Editing a nanobody against a DUF2171 protein

The target is a DUF2171 domain-containing protein from Oligoflexus, possibly one domain of it: MAMDLALIKPNLLVQAKGTGPVPGLQGITVGSVDAVDGPFVKLRNNNGKNGGHYHWIHLDCVDYADDKAIYLKLTENEFRTVRLDTQPLHDH

The starting binder is a 116-residue nanobody: QVQLVESGGGLVQPGGRLRLSCAASGFTSEIKYVQWYRQSPGTERELVAAILTGLGITDYGDSVKGRFTISRDNAKTTVYLEMNSLKPEDTATYYCSALTSSGNYWGRGTQVTVSS

Modelled complex:
Amino acid sequence: MAMDLALIKPNLLVQAKGTGPVPGLQGITVGSVDAVDGPFVKLRNNNGKNGGHYHWIHLDCVDYADDKAIYLKLTENEFRTVRLDTQPLHDH
Amino acid sequence: QVQLVESGGGLVQPGGRLRLSCAASGFTSEIKYVQWYRQSPGTERELVAAILTGLGITDYGDSVKGRFTISRDNAKTTVYLEMNSLKPEDTATYYCSALTSSGNYWGRGTQVTVSS
């Protein structure tokens, strides 16, 4: 599925689904958008205090975006499992 | 000892097909992303195909979409690149890479030559 990449803007929050028992109240911030990087969104770490850790999540994992955030199809635990911690190479 | 070994390259006529394999050994469950790249002398390295292991999401370079397919075996130790409708411009050294939690690993490459 192709997401409109224009909606993925720098500095938007990146929210995963929570793992708690209350559906629909479960967003948890896992970082912020740095840029679109090929088929990935590059994220700055939400904490930021340990100096510039980056993660990459595939664009197919993005459910939707608004003016505040992009929202992942993934729970926080799934995000931690599938995120990349090293720059993937990609076609330009 | 962690190793990636490519195989399946060779000489093939235009319109032919080949199946490349990237066999991983010494890895456990930590490979997160496997990619095939290619490079011809005097050109930049080009992404051919990629697979995200946890989700099975695949990506392809524009020049190979519809002709190449990346997949994994059931044991998840070997990644394949099935190449169909080969063209002379597909001639290159093909490398696989594996991105893990501890770093990126590369194979030594396998040569594919498409010529009459």
């Amino acid at each position: 599925m192709a997401m409109d990449l224009a909606l993925i803007k720098p500095n938007l929050l990146v929210q995963a689904k929570g793992t708690g028992p209350v559906p629909g109240l479960q967003g948890i911030t896992v970082g912020s958008v740095d840029a679109v990087d090929g088929p990935f969104v590059k994220l700055r770490n939400n904490n930021g205090k340990n100096g510039g850790h980056y993660h990459w999540i595939h664009l197919d994992c993005v459910d939707y975006a608004d003016d505040k955030a992009i929202y992942l199809k993934l729970t926080e635990n799934e995000f931690r499992t599938v995120r990349l911690d090293t720059q993937p190479l990609h076609d330009h | 000892q962690v190793q990636l070994v490519e195989s399946g390259g060779g000489l093939v006529q235009p319109g032919g097909r080949l199946r490349l394999s990237c066999a991983a050994s010494g890895f456990t469950s930590e490979i997160k992303y496997v990619q095939w790249y290619r490079q011809s002398p005097g050109t930049e390295r080009e992404l051919v195909a990629a697979i995200l292991t946890g989700l099975g999401i695949t990506d392809y370079g524009d020049s190979v979409k519809g002709r190449f397919t990346i997949s994994r075996d059931n044991a998840k130790t070997t990644v394949y690149l099935e190449m169909n409708s080969l063209k002379p411009e597909d001639t290159a050294t093909y490398y696989c890479s594996a991105l893990t939690s501890s770093g990126n690993y590369w194979g030594r490459g396998t040569q594919v030559t498409v010529s009459s």

The site includes the target's strand residues F40 and H58, helical residues D60, C61 and R80 to V82, and loop residues P39 and R83 to D91. The binder's CDR2 lies against H58, D60 and V82, while its CDR1, CDR3 and framework meet mainly the long loop. Numbering runs sequentially along each chain and follows no antibody scheme.

Every structure and outcome here is computed, with designs judged at the modelled interface, and none is measured. Each step edits the best design so far, called the parent, and is compared with it.

What happens with I57->R, where the binder's CDR2 isoleucine rests against the target's H58 and D60? The variant is predicted to bind far worse, and it has no reliable placement on the target. Arginine might seem a natural partner for D60, but a long, flexible, charged chain probably cannot reproduce the packing of a compact branched one.

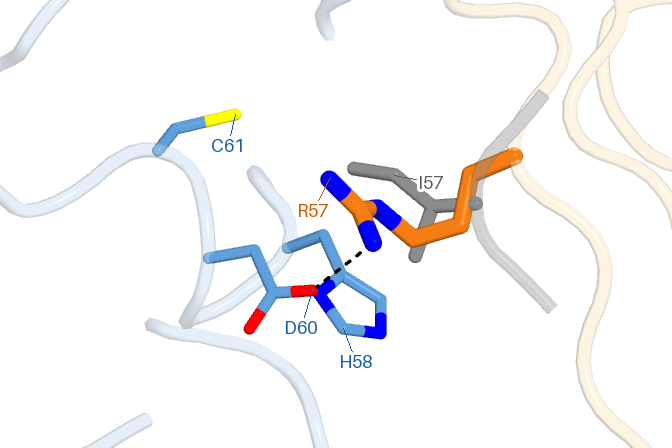
I57->R is shown beside target H58, D60 and C61, with the old side chain gray, the new one orange and target residues blue. Here and below, any dashes link polar atoms that lie close in one sampled model; the text goes by what most predictions agree on, which may be fewer bonds.

How about L52->F, replacing a CDR2 leucine that touches target H58? Predicted binding is much worse, and the model cannot settle on a complex. Phenylalanine keeps the hydrophobic character, so the likelier trouble is fitting a larger, rigid ring here.

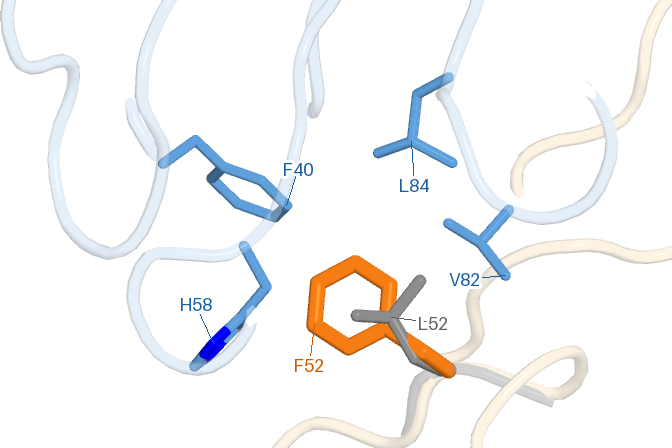
L52->F is shown with target F40, H58, V82 and L84.

What do K32->S, Y33->L, I57->L and L99->E do together? In CDR1, K32 hydrogen bonds to the target backbone at T81 and R83 and touches L84, while Y33 lies against F40, L84 and P88. I57 meets H58 and D60, and L99 in CDR3 meets L84. This variant is predicted to bind far worse, with no dependable pose. Serine lacks lysine's reach and glutamate brings charge to a greasy contact, though no single edit can be blamed.

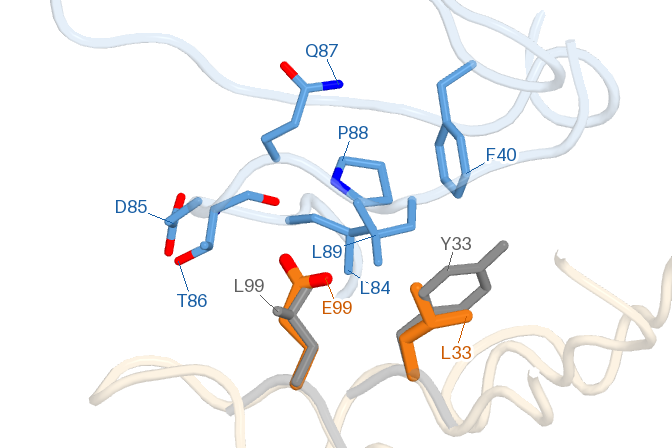
Y33->L and L99->E, laid onto the parent's pose, appear with target F40 and L84 to L89.

Now consider S29->D, Y33->F, G54->I and S101->R, where only Y33 has steady contacts, with target F40, L84 and P88. Which way does it go? The set is predicted to bind much worse, and its position is uncertain. Losing the tyrosine hydroxyl could matter, but so could added bulk or charge at the other positions.

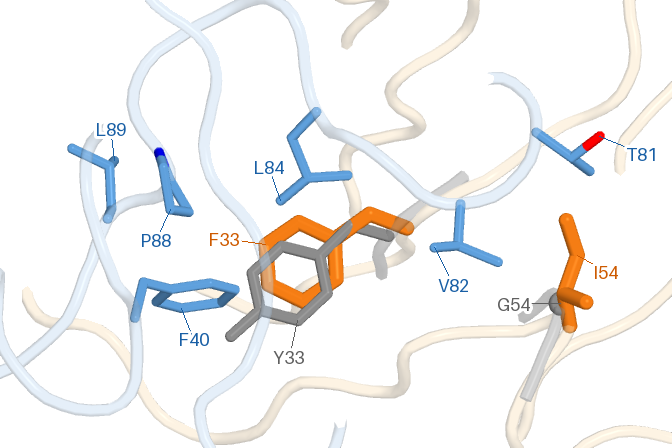
Y33->F and G54->I are shown with target F40, T81, V82, L84 and P88.

What follows from L55->F and I57->M, at CDR2 residues that touch target V82 and the H58 and D60 pair, respectively? Binding is predicted to be far worse, and no convincing complex emerges. Both replacements are hydrophobic, which suggests that this surface is sensitive to shape as well.

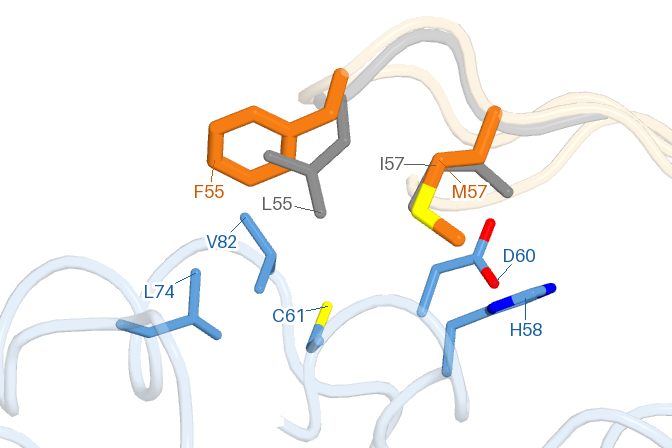
L55->F and I57->M, laid onto the parent's pose, appear with target H58, D60 and V82.

And I57->L with D59->N? I57 sits against target H58 and D60, and the binder's D59 both touches H58 and hydrogen bonds to it. The pair is predicted to bind much worse, leaving the docking unresolved. One edit moves a branch point and the other removes a charge, and either might disturb the fit around the histidine.

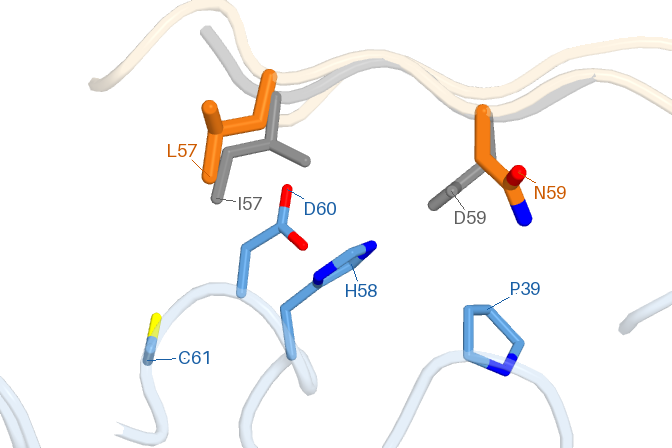
I57->L and D59->N, laid onto the parent's pose, appear with target P39, H58 and D60.

Next come K32->Y, L55->Y, I57->Y and L99->T. K32 bonds to the target backbone at T81 and R83, K32 and L99 touch L84, L55 touches V82, and I57 touches H58 and D60. What is the result? The variant is predicted to bind far worse and lacks a trustworthy pose. Three new rings may crowd the surface, and the lysine's amino group is gone too, so the causes cannot be separated.

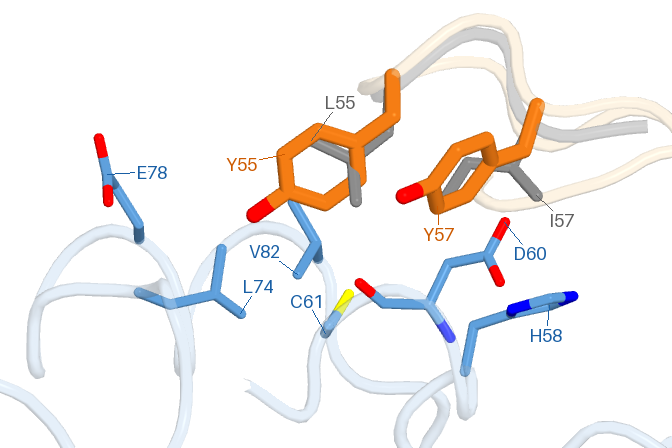
L55->Y and I57->Y, laid onto the parent's pose, appear with target H58, D60, E78 and V82.

What about Y33->Q, Q35->A, L52->W and T100->S? Y33 covers target F40, L84 and P88, Q35 hydrogen bonds to the L89 backbone, L52 meets H58, and T100 only grazes T86. Predicted binding is again much worse, with no clear placement. Plausible costs include the lost ring at 33, alanine's lack of a polar side chain at 35, and a residue at 52 even larger than phenylalanine.

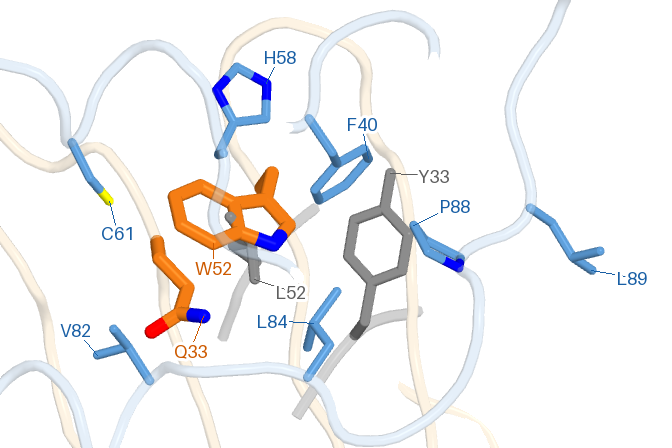
Y33->Q and L52->W are shown with target F40, H58, L84, P88 and L89.

Take L55->F again, now with I57->L, at the contacts with target V82, H58 and D60. How does this pairing fare? It is predicted to bind far worse, and the pose remains in doubt. Each edit has appeared in another losing combination, but neither alone, so one or both could be responsible.

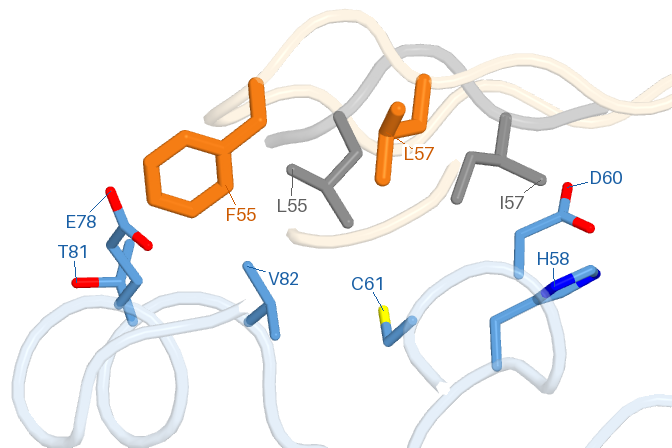
L55->F and I57->L are shown with target H58, D60, T81 and V82.

What happens in CDR3 with L99->F and T100->S, where the leucine rests on target L84 and the threonine brushes T86? The pair is predicted to bind much worse, and the model is unsure where it sits. A ring may fit poorly against the target's loop, although serine could also loosen CDR3.

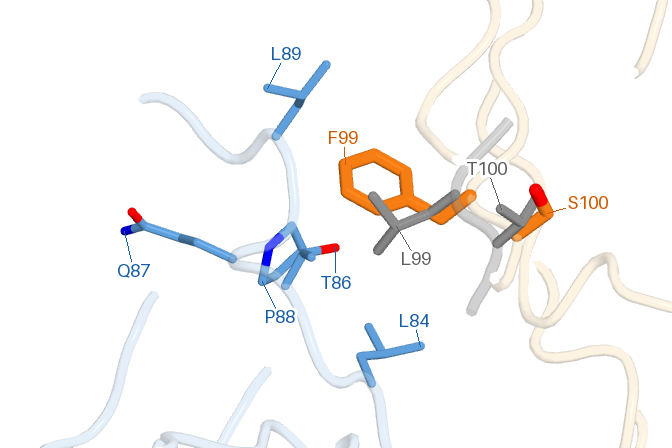
L99->F and T100->S are shown with target L84 and T86 to L89.

What does Q35->W do by itself, replacing the glutamine that hydrogen bonds to the backbone of target L89? It is predicted to bind far worse, with no credible complex. A backbone hydrogen bond needs a precisely placed partner, and the bulky indole probably cannot stand in for the slender amide.

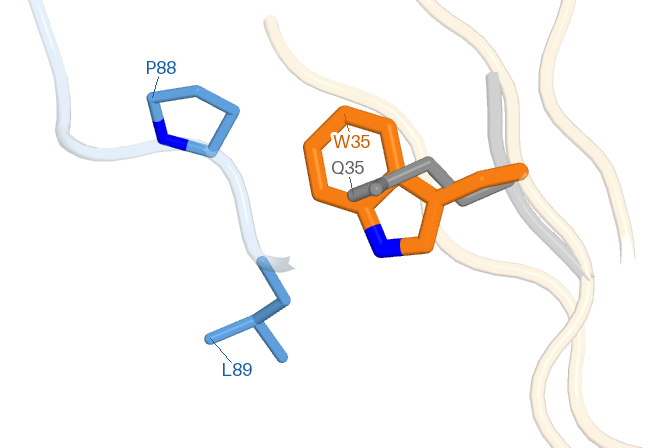
Q35->W, laid onto the parent's pose, appears with target P88 and L89.

Suppose the edits are K32->A, Y33->G, L55->D and D59->S. These positions supply the bonds to the target backbone at T81 and R83, the packing against F40, L84, P88 and V82, and the bond to H58. What then? The variant is predicted to bind much worse and cannot be placed with confidence. It likely gives up too much contact at once, while setting a charge beside nonpolar V82.

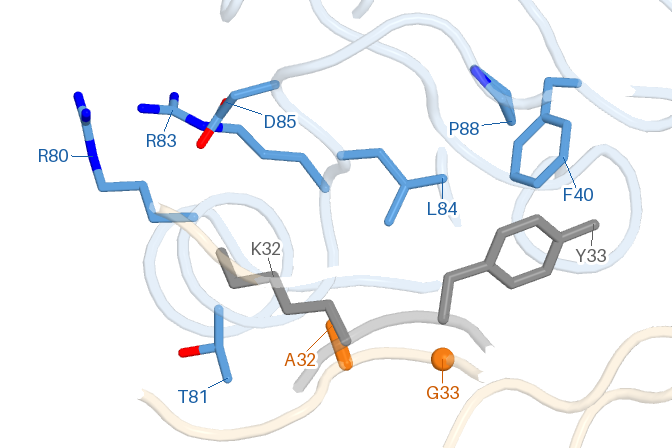
K32->A and Y33->G, laid onto the parent's pose, appear with target F40, T81, R83, L84 and P88.

What of S29->D alone, at a CDR1 position with no consistent target contact? It is predicted to bind better, and it becomes the parent. The aspartate has no consistent contact either, so the contacts do not explain the gain. It does suggest that the earlier loss with Y33->F, G54->I and S101->R involved those companions.

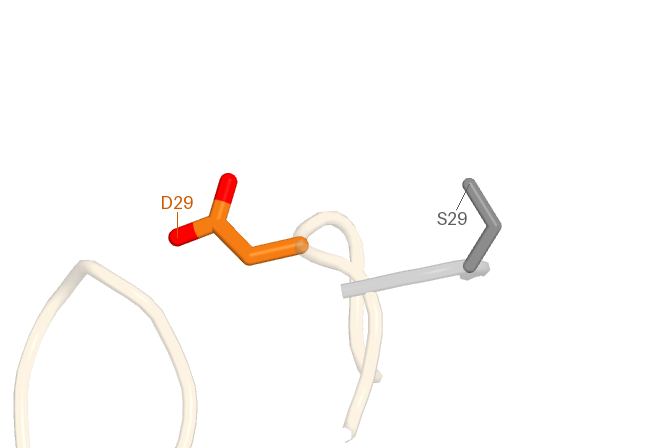
S29->D is shown with the old binder laid onto the new pose and no target residue near enough to draw.

How do G54->I and N104->T fare? G54 in CDR2 has no steady partner, while N104 in CDR3 touches target L89 in this parent. The pair is predicted to bind better, and both edits are carried forward. I54 now lies against T81 and V82, and T104 no longer keeps the L89 contact. New nonpolar packing where glycine offered no side chain is a plausible reason, though the edits are not separated.

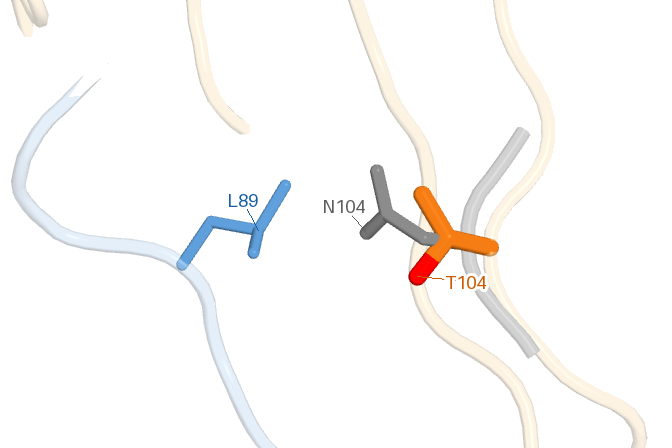
N104->T is shown with target L89.

What about L52->T, given that the leucine now reaches target F40, H58 and L84? Predicted binding is far worse, and the pose becomes unreliable. In this parent, the shorter, more polar threonine may leave the space among those residues underfilled.

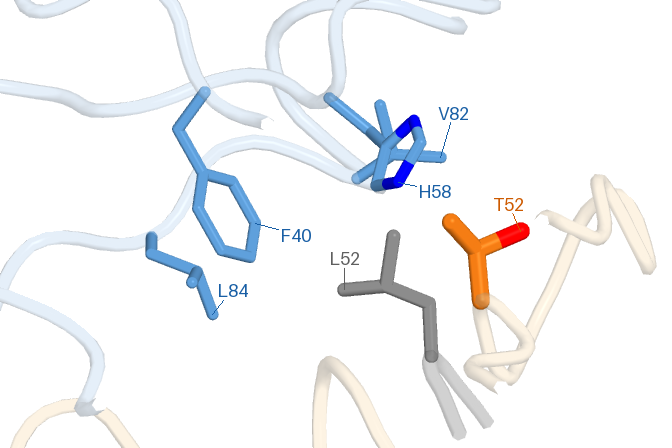
L52->T is shown with target F40, H58, V82 and L84.

And L52->P with I54->L, changing the contacts with target F40, H58 and L84 and with T81 and V82? This variant is predicted to bind much worse, without a settled placement. Proline could distort the CDR2 backbone, and leucine may fit differently from isoleucine, so the blame stays open.

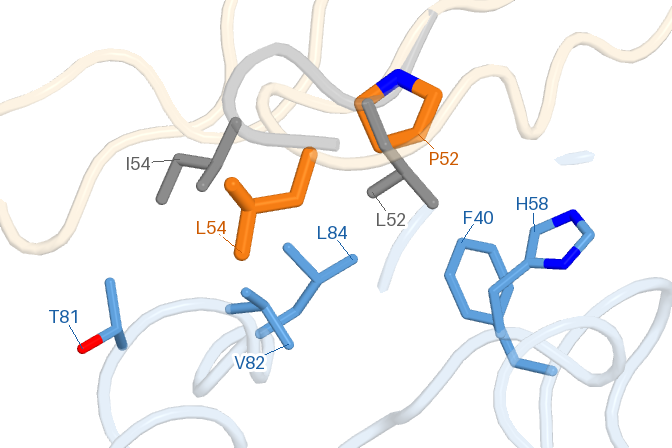
L52->P and I54->L, laid onto the parent's pose, appear with target F40, H58, T81, V82 and L84.

What comes of Q35->M and L99->M? Q35 bonds to the target's L89 backbone and touches that residue, while L99 now lies along L84, T86 and P88. Binding is predicted to be far worse, with no dependable structure. Methionine lacks glutamine's amide and leucine's branch, and either difference might weaken the hold on the loop.

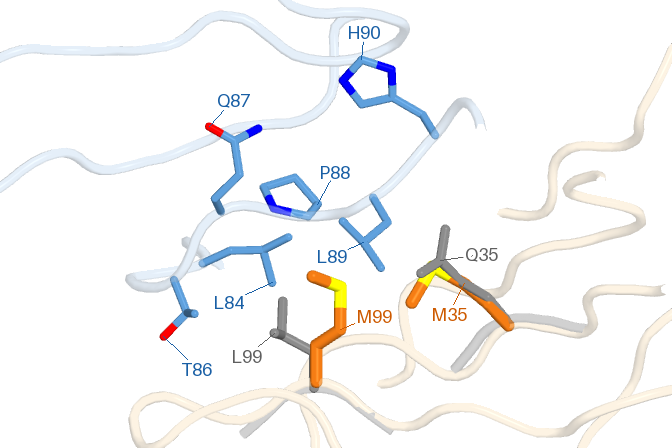
Q35->M and L99->M, laid onto the parent's pose, appear with target L84, T86, P88 and L89.

Now take T28->A, L52->T, T53->I and S102->L, of which only L52 starts with steady contacts, to target F40, H58 and L84. What do they do together? The variant is predicted to bind better, and all four edits enter the parent. T52 keeps only F40, L102 just grazes T86, and A28 and I53 have no regular partners. These contacts do not explain the gain. Since L52->T alone is predicted to bind far worse, its effect apparently depends on its companions, perhaps through neighboring I53 reshaping CDR2.

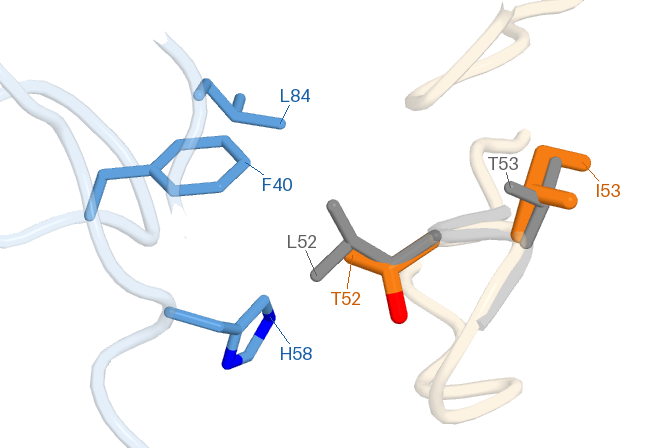
L52->T and T53->I are shown with target F40, H58 and L84.

What happens with Y33->L, T52->L, T100->G and S101->R? Y33 lies against target F40, L84 and P88, T52 touches F40, T100 makes a backbone hydrogen bond with T86, and S101 brushes T86. The set is predicted to bind far worse, so the parent stays. L52 regains H58 and L84, but L33 loses F40, G100 loses the T86 bond, and R101 only skims D85. Elsewhere, the binder's L47 shifts from D91 to H90, D59 gains packing against H58, and L99 loses Q87. The losses at F40 and T86 may outweigh the gains, though no edit is isolated.

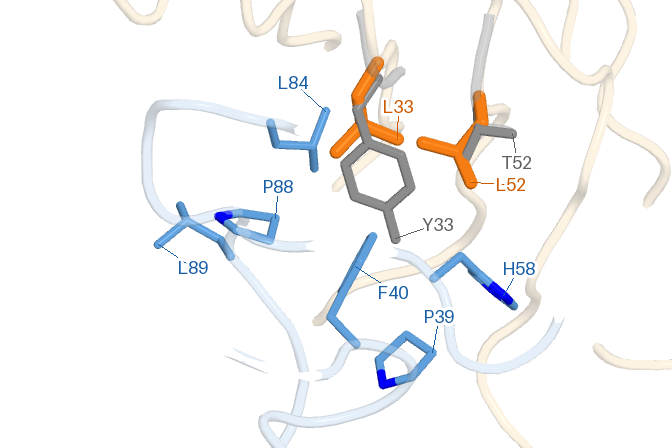
Y33->L and T52->L are shown with target F40, H58, L84 and P88.

The best design therefore carries T28->A, S29->D, L52->T, T53->I, G54->I, S102->L and N104->T. It is predicted to bind far better than the start, with moderate confidence in its modelled interface.

Its sequence is: QVQLVESGGGLVQPGGRLRLSCAASGFADEIKYVQWYRQSPGTERELVAAITIILGITDYGDSVKGRFTISRDNAKTTVYLEMNSLKPEDTATYYCSALTSLGTYWGRGTQVTVSS

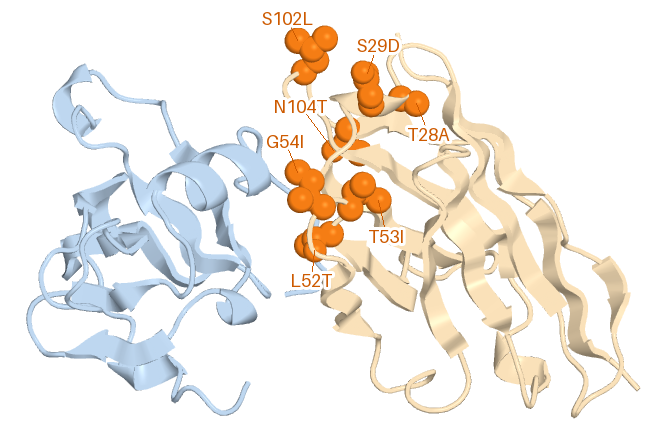
The final complex shows the target in pale blue, the binder in pale orange, and side chains that differ from the start as orange spheres.

So what does this target want? Along its long loop, the predictions favor backbone hydrogen bonds surrounded by nonpolar packing. The binder keeps a long donor, K32, for T81 and R83, an amide, Q35, for L89, and T100 for T86. Aromatic Y33 covers F40, L84 and P88, branched L99 lies along L84 and T86 to P88, and framework W106 and L47 meet L89 and D91.

In CDR2, the predictions favor branched aliphatic side chains: I54 against T81 and V82, L55 against V82, and I57 against H58 and D60. Acidic D59 bonds to H58 and touches P39. Position 52 depends on context, with threonine against F40 favored only alongside its companion edits.

The clearest things to avoid, each tested alone, are arginine at 57, phenylalanine at 52, tryptophan at 35, and threonine at 52 without those companions. Evidence at 32, 33, 55, 59, 99 and 100 comes only from combined edits, so it is less specific. Overall, the predictions favor preserving these contacts and editing around their edges.